The binder covers an extended surface of peptide deformylase from Katanobacteria: the exposed edge of a strand, a neighbouring hydrophobic patch, and a cleft bordered by loops. It is a 79-residue minibinder that lays a short strand along the edge, its third helix across the patch and its C-terminal tail in the cleft. All structures and binding effects described here are computed rather than measured.

Target sequence: MKIVITPNEILNHPTREVTEFDENLRKTVREMEEILRNQRNPEGVGLSANQVGLNLRLAVVRLNPDEQDSTPHFLTIVNPRIVSQSADITEEYEGCLSIPNHYGPLPRAQAVTVQFQDLKGETLTIKATAFLARIFQHEIDHLDGKLITERSAGPFLTEAELEEKFREKKPS

Starting binder sequence: QAKPEVADLYKKKLQREFDLDADNPEESKRNIEEQSKKNVDEEDEEPAEELIELLKELLKFLMKIQKRRKSGELPFYRI

This is the structural model for those sequences.
Amino acid sequence: MKIVITPNEILNHPTREVTEFDENLRKTVREMEEILRNQRNPEGVGLSANQVGLNLRLAVVRLNPDEQDSTPHFLTIVNPRIVSQSADITEEYEGCLSIPNHYGPLPRAQAVTVQFQDLKGETLTIKATAFLARIFQHEIDHLDGKLITERSAGPFLTEAELEEKFREKKPS
Amino acid sequence: QAKPEVADLYKKKLQREFDLDADNPEESKRNIEEQSKKNVDEEDEEPAEELIELLKELLKFLMKIQKRRKSGELPFYRI
């Protein structure tokens, strides 16, 4: 299992819903978690199954970017959908594991309500704001076959260019 | 013609809605605990302790991101 880099057709196709909540699903999730937790400088906080070549409506989110807590923790998101979203929009830079060294400005709803299933098939509903809302919208776009390059007018910056841009903007 | 009140009853009975807001962490913690107690009256129902801890960990992460933004440090996470 390996991260798929653009261009690749699986990144542009809507994913198939998960119907079997079994040991194979748990094994797949563990493999995705391993890939995600190995992302460093900058860290990865989300990974969708189609980003690793799998046609499954499945994503994982990393909950403890601070390694001082030792064990990495993850939220598993199966068959997610946005059931409502705010009219308020914020724009922030996003990067993507499937589009290395490209960061672009993306408008996202400030708040979303997401319904999804856990690994037992039980339904969860989360109302998210700010960064979590952005994470959910980004991952659900992946699962709908949409990349950040399809939603951003750009310009896209390298990591170095992004660091330079924000070096001058330090609120006190 | 439709019977929207039946659909509303199903939504209320099945709905647990967790509100995760780093700007209001104490309200979010209270909401996590309140929502995890819904539908716990069933005999085989444990209070979803794993879920509670997971959502509290997620809230902690979001609070750390919020603090970094307020200090002028923007997180460059690959999402």
């Amino acid at each position: 299992m390996k991260i798929v880099i653009t261009p690749n057709e699986i990144l542009n196709h809507p994913t198939r819903e998960v119907t079997e909540f079994d040991e194979n699903l748990r094994k797949t999730v563990r493999e995705m978690e391993e890939i995600l937790r190995n992302q460093r400088n900058p860290e990865g906080v989300g990974l969708s199954a189609n980003q690793v070549g799998l046609n499954l409506r499945l994503a994982v989110v990393r909950l403890n970017p601070d390694e001082q807590d030792s064990t990495p923790h993850f939220l598993t998101i199966v068959n997610p959908r946005i059931v409502s979203q705010s009219a308020d929009i914020t724009e922030e830079y996003e990067g993507c594991l499937s589009i290395p060294n490209h960061y672009g400005p993306l408008p996202r709803a400030q708040a979303v309500t997401v319904q999804f299933q856990d690994l037992k098939g039980e339904t969860l509903t989360i109302k998210a704001t700010a960064f979590l809302a952005r994470i959910f919208q980004h991952e659900i776009d992946h699962l709908d076959g949409k990349l950040i390059t399809e939603r951003s007018a750009g310009p896209f910056l390298t990591e170095a260019e992004l660091e330079e841009k924000f070096r001058e903007k330090k609120p006190s | 013609q439709a019977k929207p009140e039946v659909a509303d009853l199903y939504k209320k009975k099945l709905q647990r809605e967790f509100d995760l807001d780093a700007d209001n962490p104490e309200e979010s913690k209270r909401n996590i605990e309140e929502q995890s107690k819904k539908n716990v009256d069933e005999e085989d129902e444990e209070p979803a302790e794993e879920l509670i801890e997971l959502l509290k960990e997620l809230l902690k992460f979001l609070m750390k991101i919020q603090k970094r933004r307020k200090s002028g440090e923007l997180p460059f996470y690959r999402i």

Substitutions always refer to the binder, and the residues they contact belong to the target. Each design is made from the running best, initially the starting binder, and compared with it.

## Design 1: R16E/F61M/Y77F

Binder R16 grazes the target's strand, F61 rests against target L63, P65 and F131, and tail residue Y77 meets E43, V45, P65 and F131. Predicted binding is much weaker, and no reliable pose emerges. Altering both aromatics around target F131 may be responsible, although their effects cannot be separated.

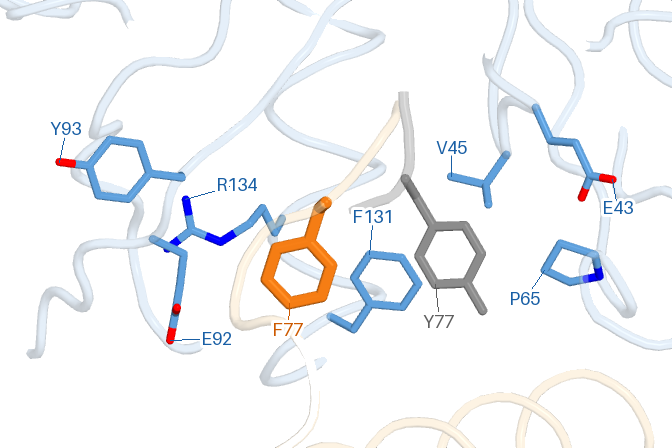
Y77F near target E43, V45, P65 and F131, with the old side chain gray, the new one orange and target residues blue. Each close-up shows one of several predicted models, with close polar atoms joined by dashes; only those that persist from model to model count as bonds in the text.

## Design 2: R16E/D21S/Y77E

Y77 changes along with R16 and D21, which only brushes target T129. The design ranks far lower and cannot be placed with confidence. Glutamate at 77 removes a ring and would bring negative charge near target E43, a plausible penalty.

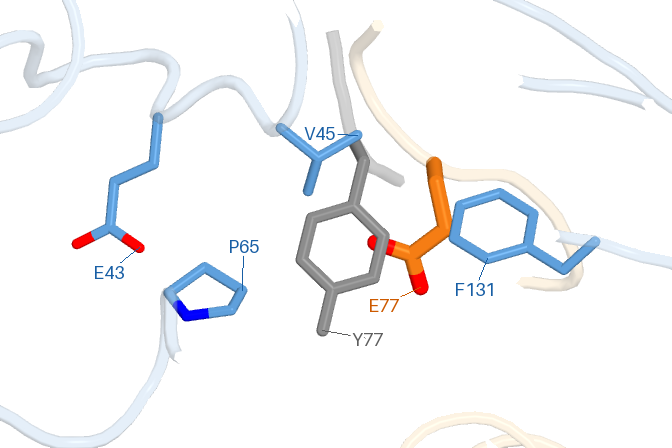
Y77E with target E43, V45, P65 and F131.

## Design 3: E17D/L58I

Binder E17 lies against target T125, while L58, in the third helix, touches L63 and L132. The modelled interface deteriorates. D17 makes no lasting contact, perhaps because it is too short, and I58 trades target L132 for L75.

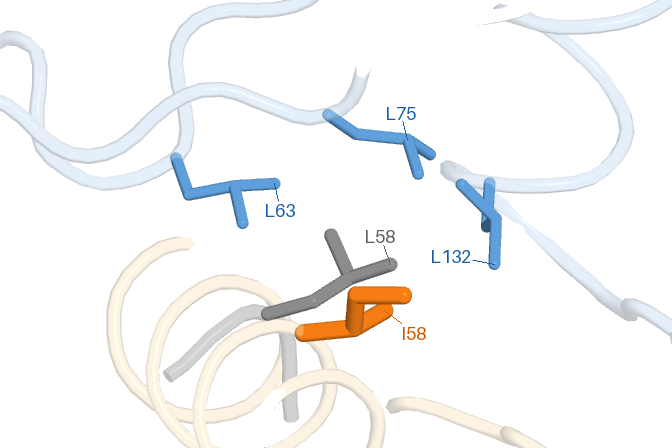
L58I with target L63, L75 and L132.

## Design 4: L74N/R78Q

In the tail, L74 touches target F166. R78 lies against P42, G95 and L97 and hydrogen-bonds to the backbone of P42. Predicted affinity is essentially unchanged, and the running best stays. N74 still reaches F166, while Q78 keeps the main-chain bonds to target E43 and V45 and finds new hydrogen bonds to C96 and Y103. Arginine's charge therefore seems dispensable here.

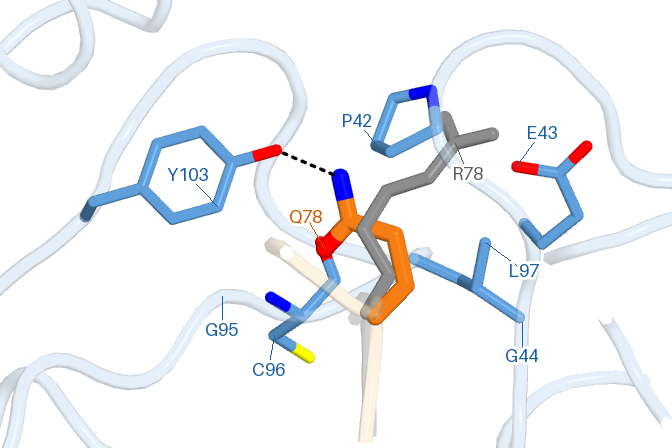
R78Q with target P42, E43, C96, L97 and Y103.

## Design 5: L58I/F76L

L58, which touches target L63 and L132, changes together with F76, which sits among P42, L162, E163 and F166. Predicted binding is stronger, and this becomes the running best. I58 spans target L63, L75 and L132, the smaller L76 meets P42 and E159, and binder F61 gains I135. Because L58I also appeared in design 3, the difference probably reflects its partner substitution.

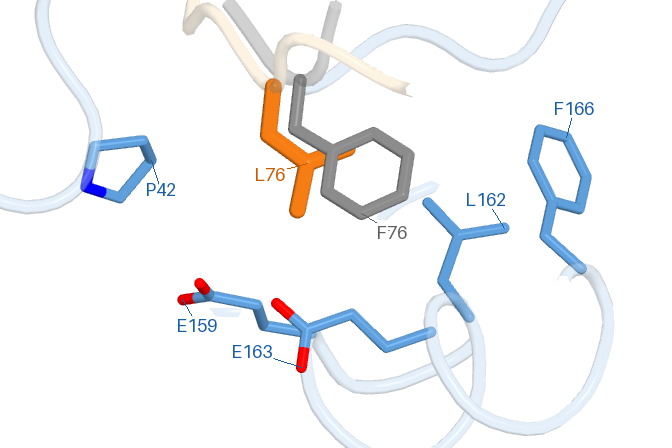
F76L with target P42, E159, L162, E163 and F166.

## Design 6: E17D/L20V/L55P

Binder E17 touches target T125 and K127, L20 contacts I126 and pairs its backbone with K127, and L55 skims I126. Predicted affinity is far lower, with no dependable pose. Proline lacks the amide hydrogen a helix needs, so it may disrupt the third helix, while the shorter residues could loosen the strand.

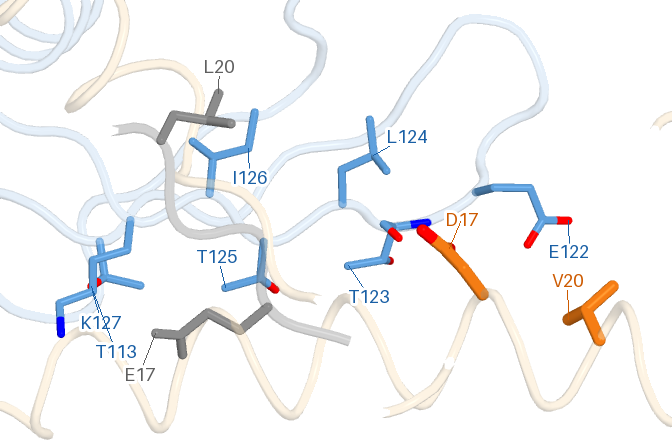
L20V and E17D laid onto the earlier design's pose, beside target T125, I126 and K127.

## Design 7: I65M/G72Y/L74Y

Binder I65 contacts target F131, G72 has no stable partner, and L74 touches F166. The modelled interface deteriorates sharply. M65 retains F131, but neither tyrosine engages the target steadily. Losing the F166 contact may contribute, as may replacing a flexible glycine ahead of the tail.

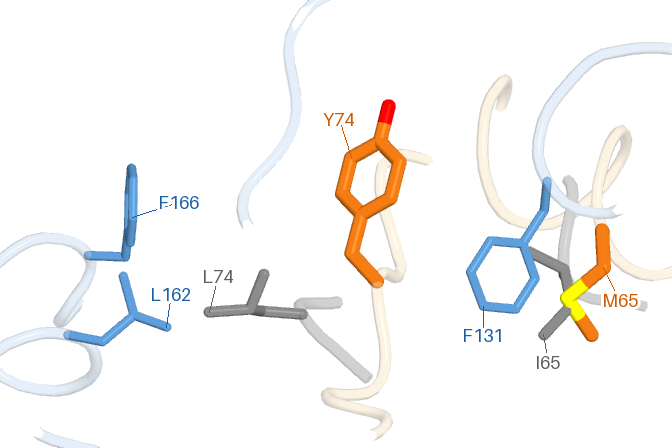
L74Y and I65M with target F131, L162 and F166.

## Design 8: R16N/Y77W/I79E

R16 skims target T125, Y77 now hydrogen-bonds to D66, and terminal I79 fills a pocket lined by V45, E94, I135 and H138. This design ranks far lower. N16 adds hydrogen bonds to the target's strand, but W77 loses the bond to D66, and E79 sits close to target E139. Repulsion between these carboxylates is a likely cost.

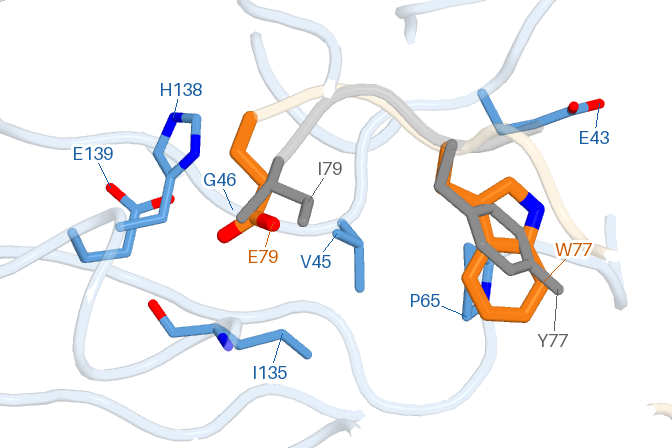
I79E and Y77W with target V45, P65, I135, H138 and E139.

## Design 9: E17R/D19N/L51N

Binder E17 touches target T125 and K127, D19 grazes K127, and helix residue L51 meets L124. Predicted binding is weaker, even though N19 settles against K127 and N51 hydrogen-bonds to D118. Removing acidic groups near a lysine may be unfavorable, as may setting a polar amide against a leucine.

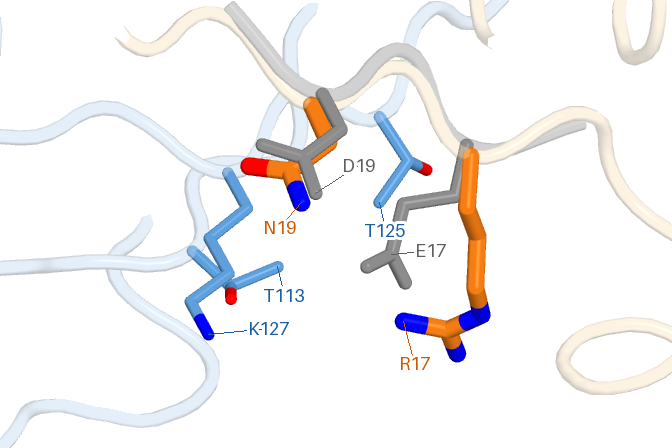
E17R and D19N with target T113, T125 and K127.

## Design 10: L62Q/I79M

Helix residue L62 contacts target L132, and I79 occupies the pocket by V45 and H138. The pair ranks lower. Q62 adds hydrogen bonds to the backbone of T129 and L132, and M79 stays in the pocket, while binder I58 loses L132. These contacts do not clearly explain the decline.

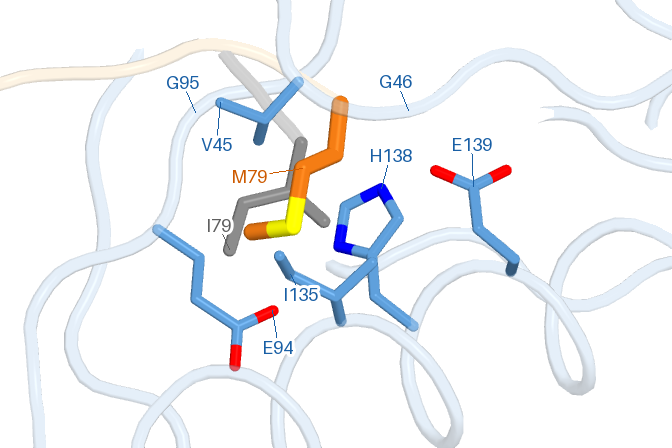
I79M with target V45, E94, I135 and H138.

## Design 11: E57P/F61V/R78I

Binder E57 hydrogen-bonds to target H73, F61 covers L63, P65, F131 and I135, and R78 runs past P42 and L97. Predicted affinity is much lower, and the pose becomes uncertain. A helical proline, a lost aromatic ring and a β-branched tail residue could each contribute.

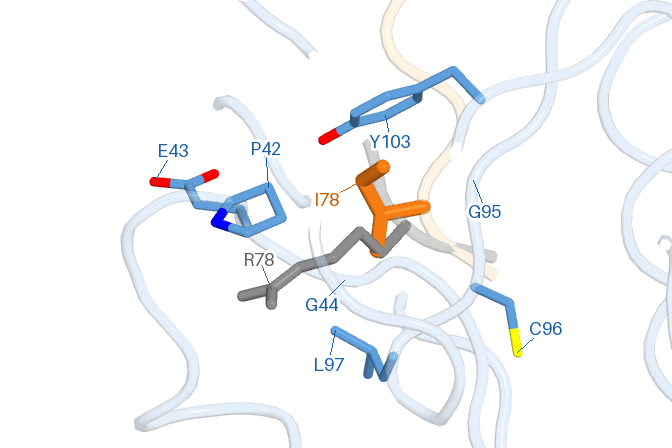
R78I with target P42, E43, G95, C96 and L97.

## Design 12: E17I/E57N/I79M

E17 lies by target T125 and K127, E57 bonds to H73, and I79 sits in the pocket. The modelled interface improves, and the running best takes on all three substitutions. I17 keeps T125, N57 touches H73 without the hydrogen bond, and the backbone of M79 bonds to Q51, G95, L97 and H138. Isoleucine's preference for extended conformations may help beside the strand. M79 made the same contacts in design 10, so they alone cannot explain the gain.

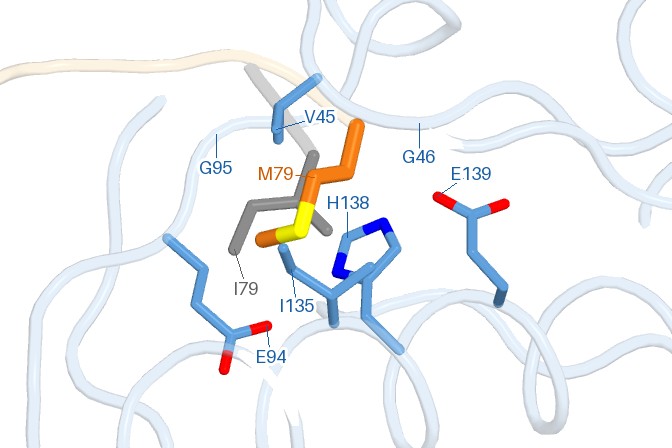
I79M with target V45, G95, I135, H138 and E139.

## Design 13: L20W/R69H/Y77K

Binder L20 rests on target I126, R69 forms a salt bridge with E92, and Y77 lies between V45, P65 and F131. Predicted binding is far weaker, and no convincing pose remains. Tryptophan may crowd the strand, histidine is a poor salt-bridge partner, and lysine cannot reproduce a flat ring.

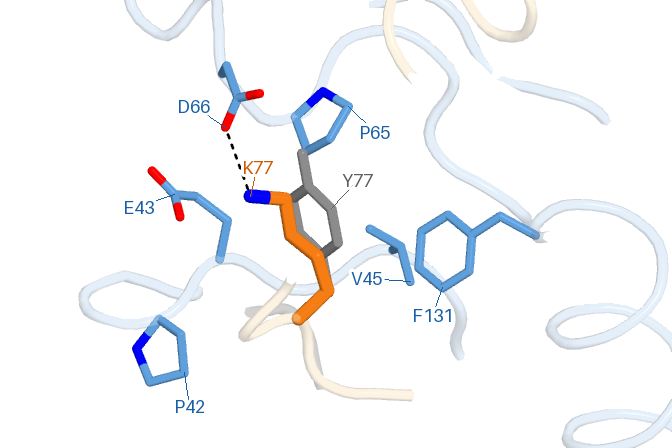
Y77K with target E43, V45, P65, D66 and F131.

## Design 14: R30K/L62Q

R30, in the second helix, makes no regular target contact, whereas L62 touches L132. The design ranks about level and is not carried forward. K30 likewise has no partner. Q62 keeps L132 and bonds to its backbone, which may offset the loss of hydrophobic surface.

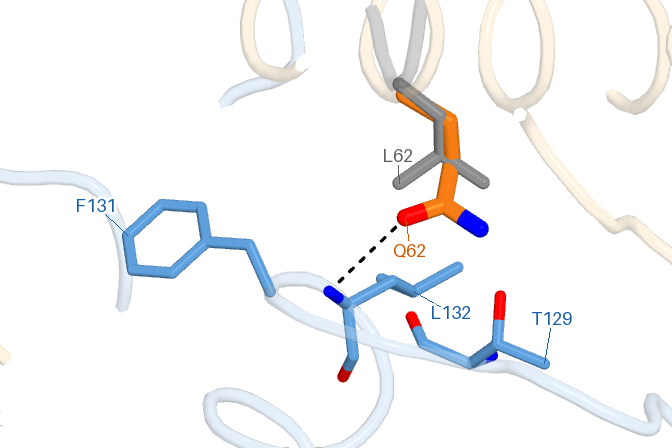
L62Q with target T129, F131 and L132.

## Design 15: F18W/I65M/M79R

Binder F18 pairs through its backbone with target T125 and K127, I65 touches F131, and M79 occupies the pocket. Predicted affinity is lower. Earlier contacts persist, and W18 even adds target I126, so the cause is unclear. Burying arginine's charge beside V45 and I135 is one possibility.

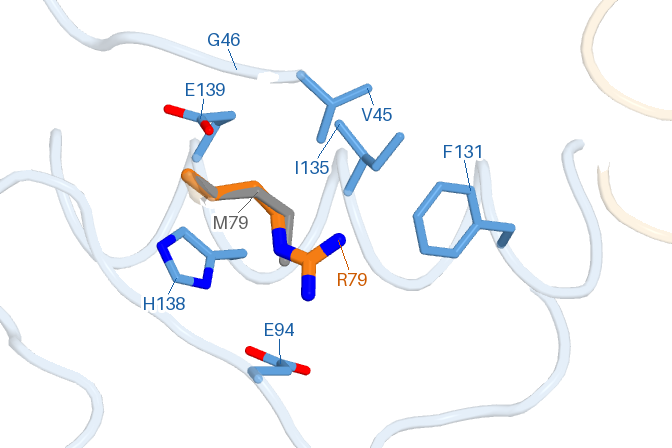
M79R with target V45, E94, I135, H138 and E139.

## Design 16: Q15N/R16A/L51M

Q15 brushes target Q115, R16 skims T123 through T125, and L51 contacts L124. The modelled interface deteriorates. M51 keeps L124, but N15 loses touch and A16 only grazes T125, suggesting that even peripheral side chains contribute.

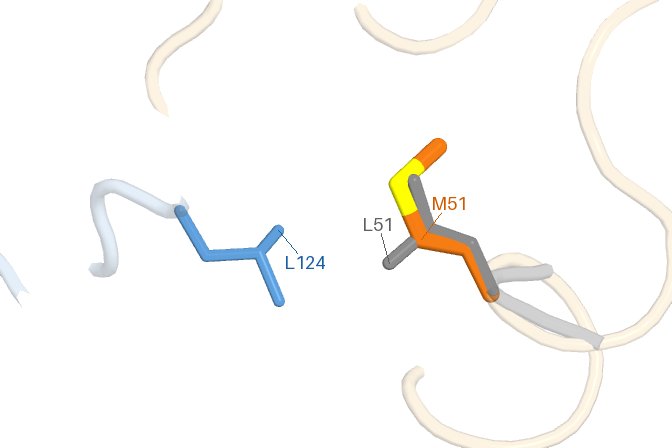
L51M with target L124.

## Design 17: L62Q/I65M/P75K

Binder L62 touches target L132, I65 touches F131, and P75 has no consistent partner. Predicted affinity is higher, making this the running best. Q62 hydrogen-bonds to T129 and L132, M65 extends to P65, and K75 forms salt bridges with E43 and D66. L62Q and I65M have both appeared without a gain, so charge pairing by K75 is an attractive explanation, though it is never tested alone.

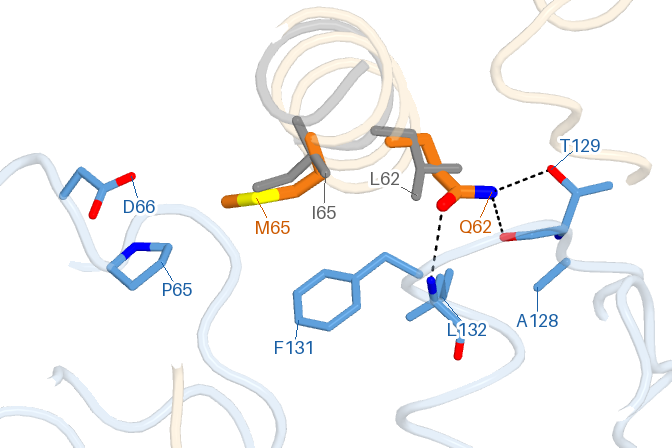
L62Q and I65M with target P65, T129, F131 and L132.

## Design 18: Q15N/L74K

Q15 lightly touches target Q115 and T125, and L74 lies against E163 and F166. The design ranks lower. N15 again loses contact, K74 keeps only F166, and binder D21 and A22 disengage from T129. The lysine forms no salt bridge, so its charge apparently brings no compensation.

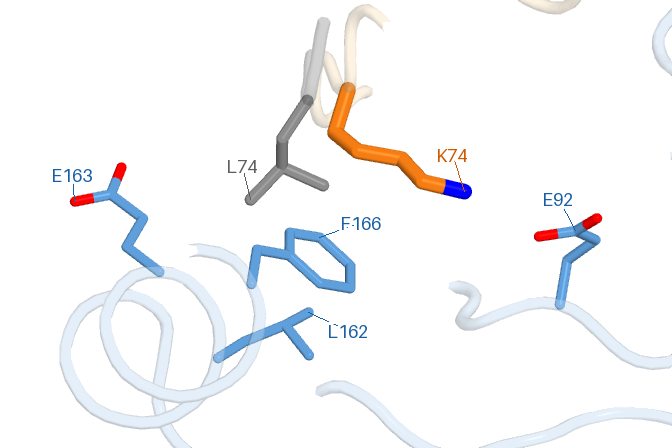
L74K with target E92, L162, E163 and F166.

## What the target wants

Design 17 is the best overall. It carries E17I/E57N/L58I/L62Q/I65M/P75K/F76L/I79M and ranks far higher than the starting binder, with a confidently predicted interface.

Final binder sequence: QAKPEVADLYKKKLQRIFDLDADNPEESKRNIEEQSKKNVDEEDEEPAEELIELLKNILKFQMKMQKRRKSGELKLYRM

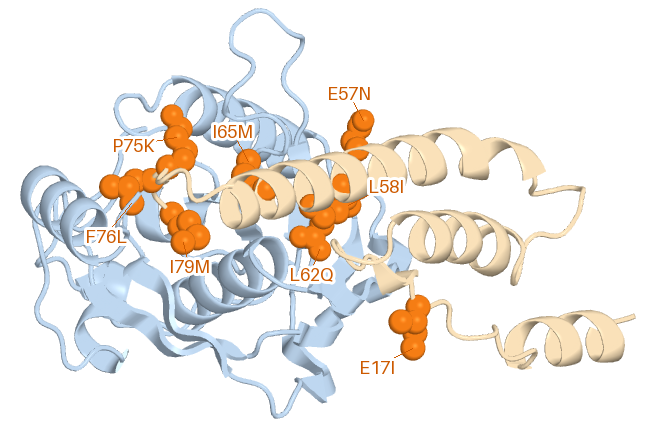
The final complex, with the target pale blue, the binder pale orange and side chains that differ from the start as orange spheres.

The predictions favor a binder that pairs the backbone of residues 18 and 20 with target T125 and K127 and keeps an unbroken helix across the hydrophobic patch. That helix presents aliphatic side chains at 51, 54 and 58, phenylalanine at 61 against target L63 and F131, and methionine at 65. Glutamine fits at 62, where target T129 offers hydrogen bonds.

In the tail, the predictions favor leucine at 74 and 76, tyrosine at 77, arginine or glutamine at 78, and an uncharged, hydrophobic residue at 79. Positive charges at binder 64, 68, 69 and 75 complement target E67, D66, E92 and E43.

The changes to avoid are proline within the third helix, charge at 79, and replacement of F61 or Y77. Every design containing one of these ranks lower, although each also carries other substitutions that may share the blame.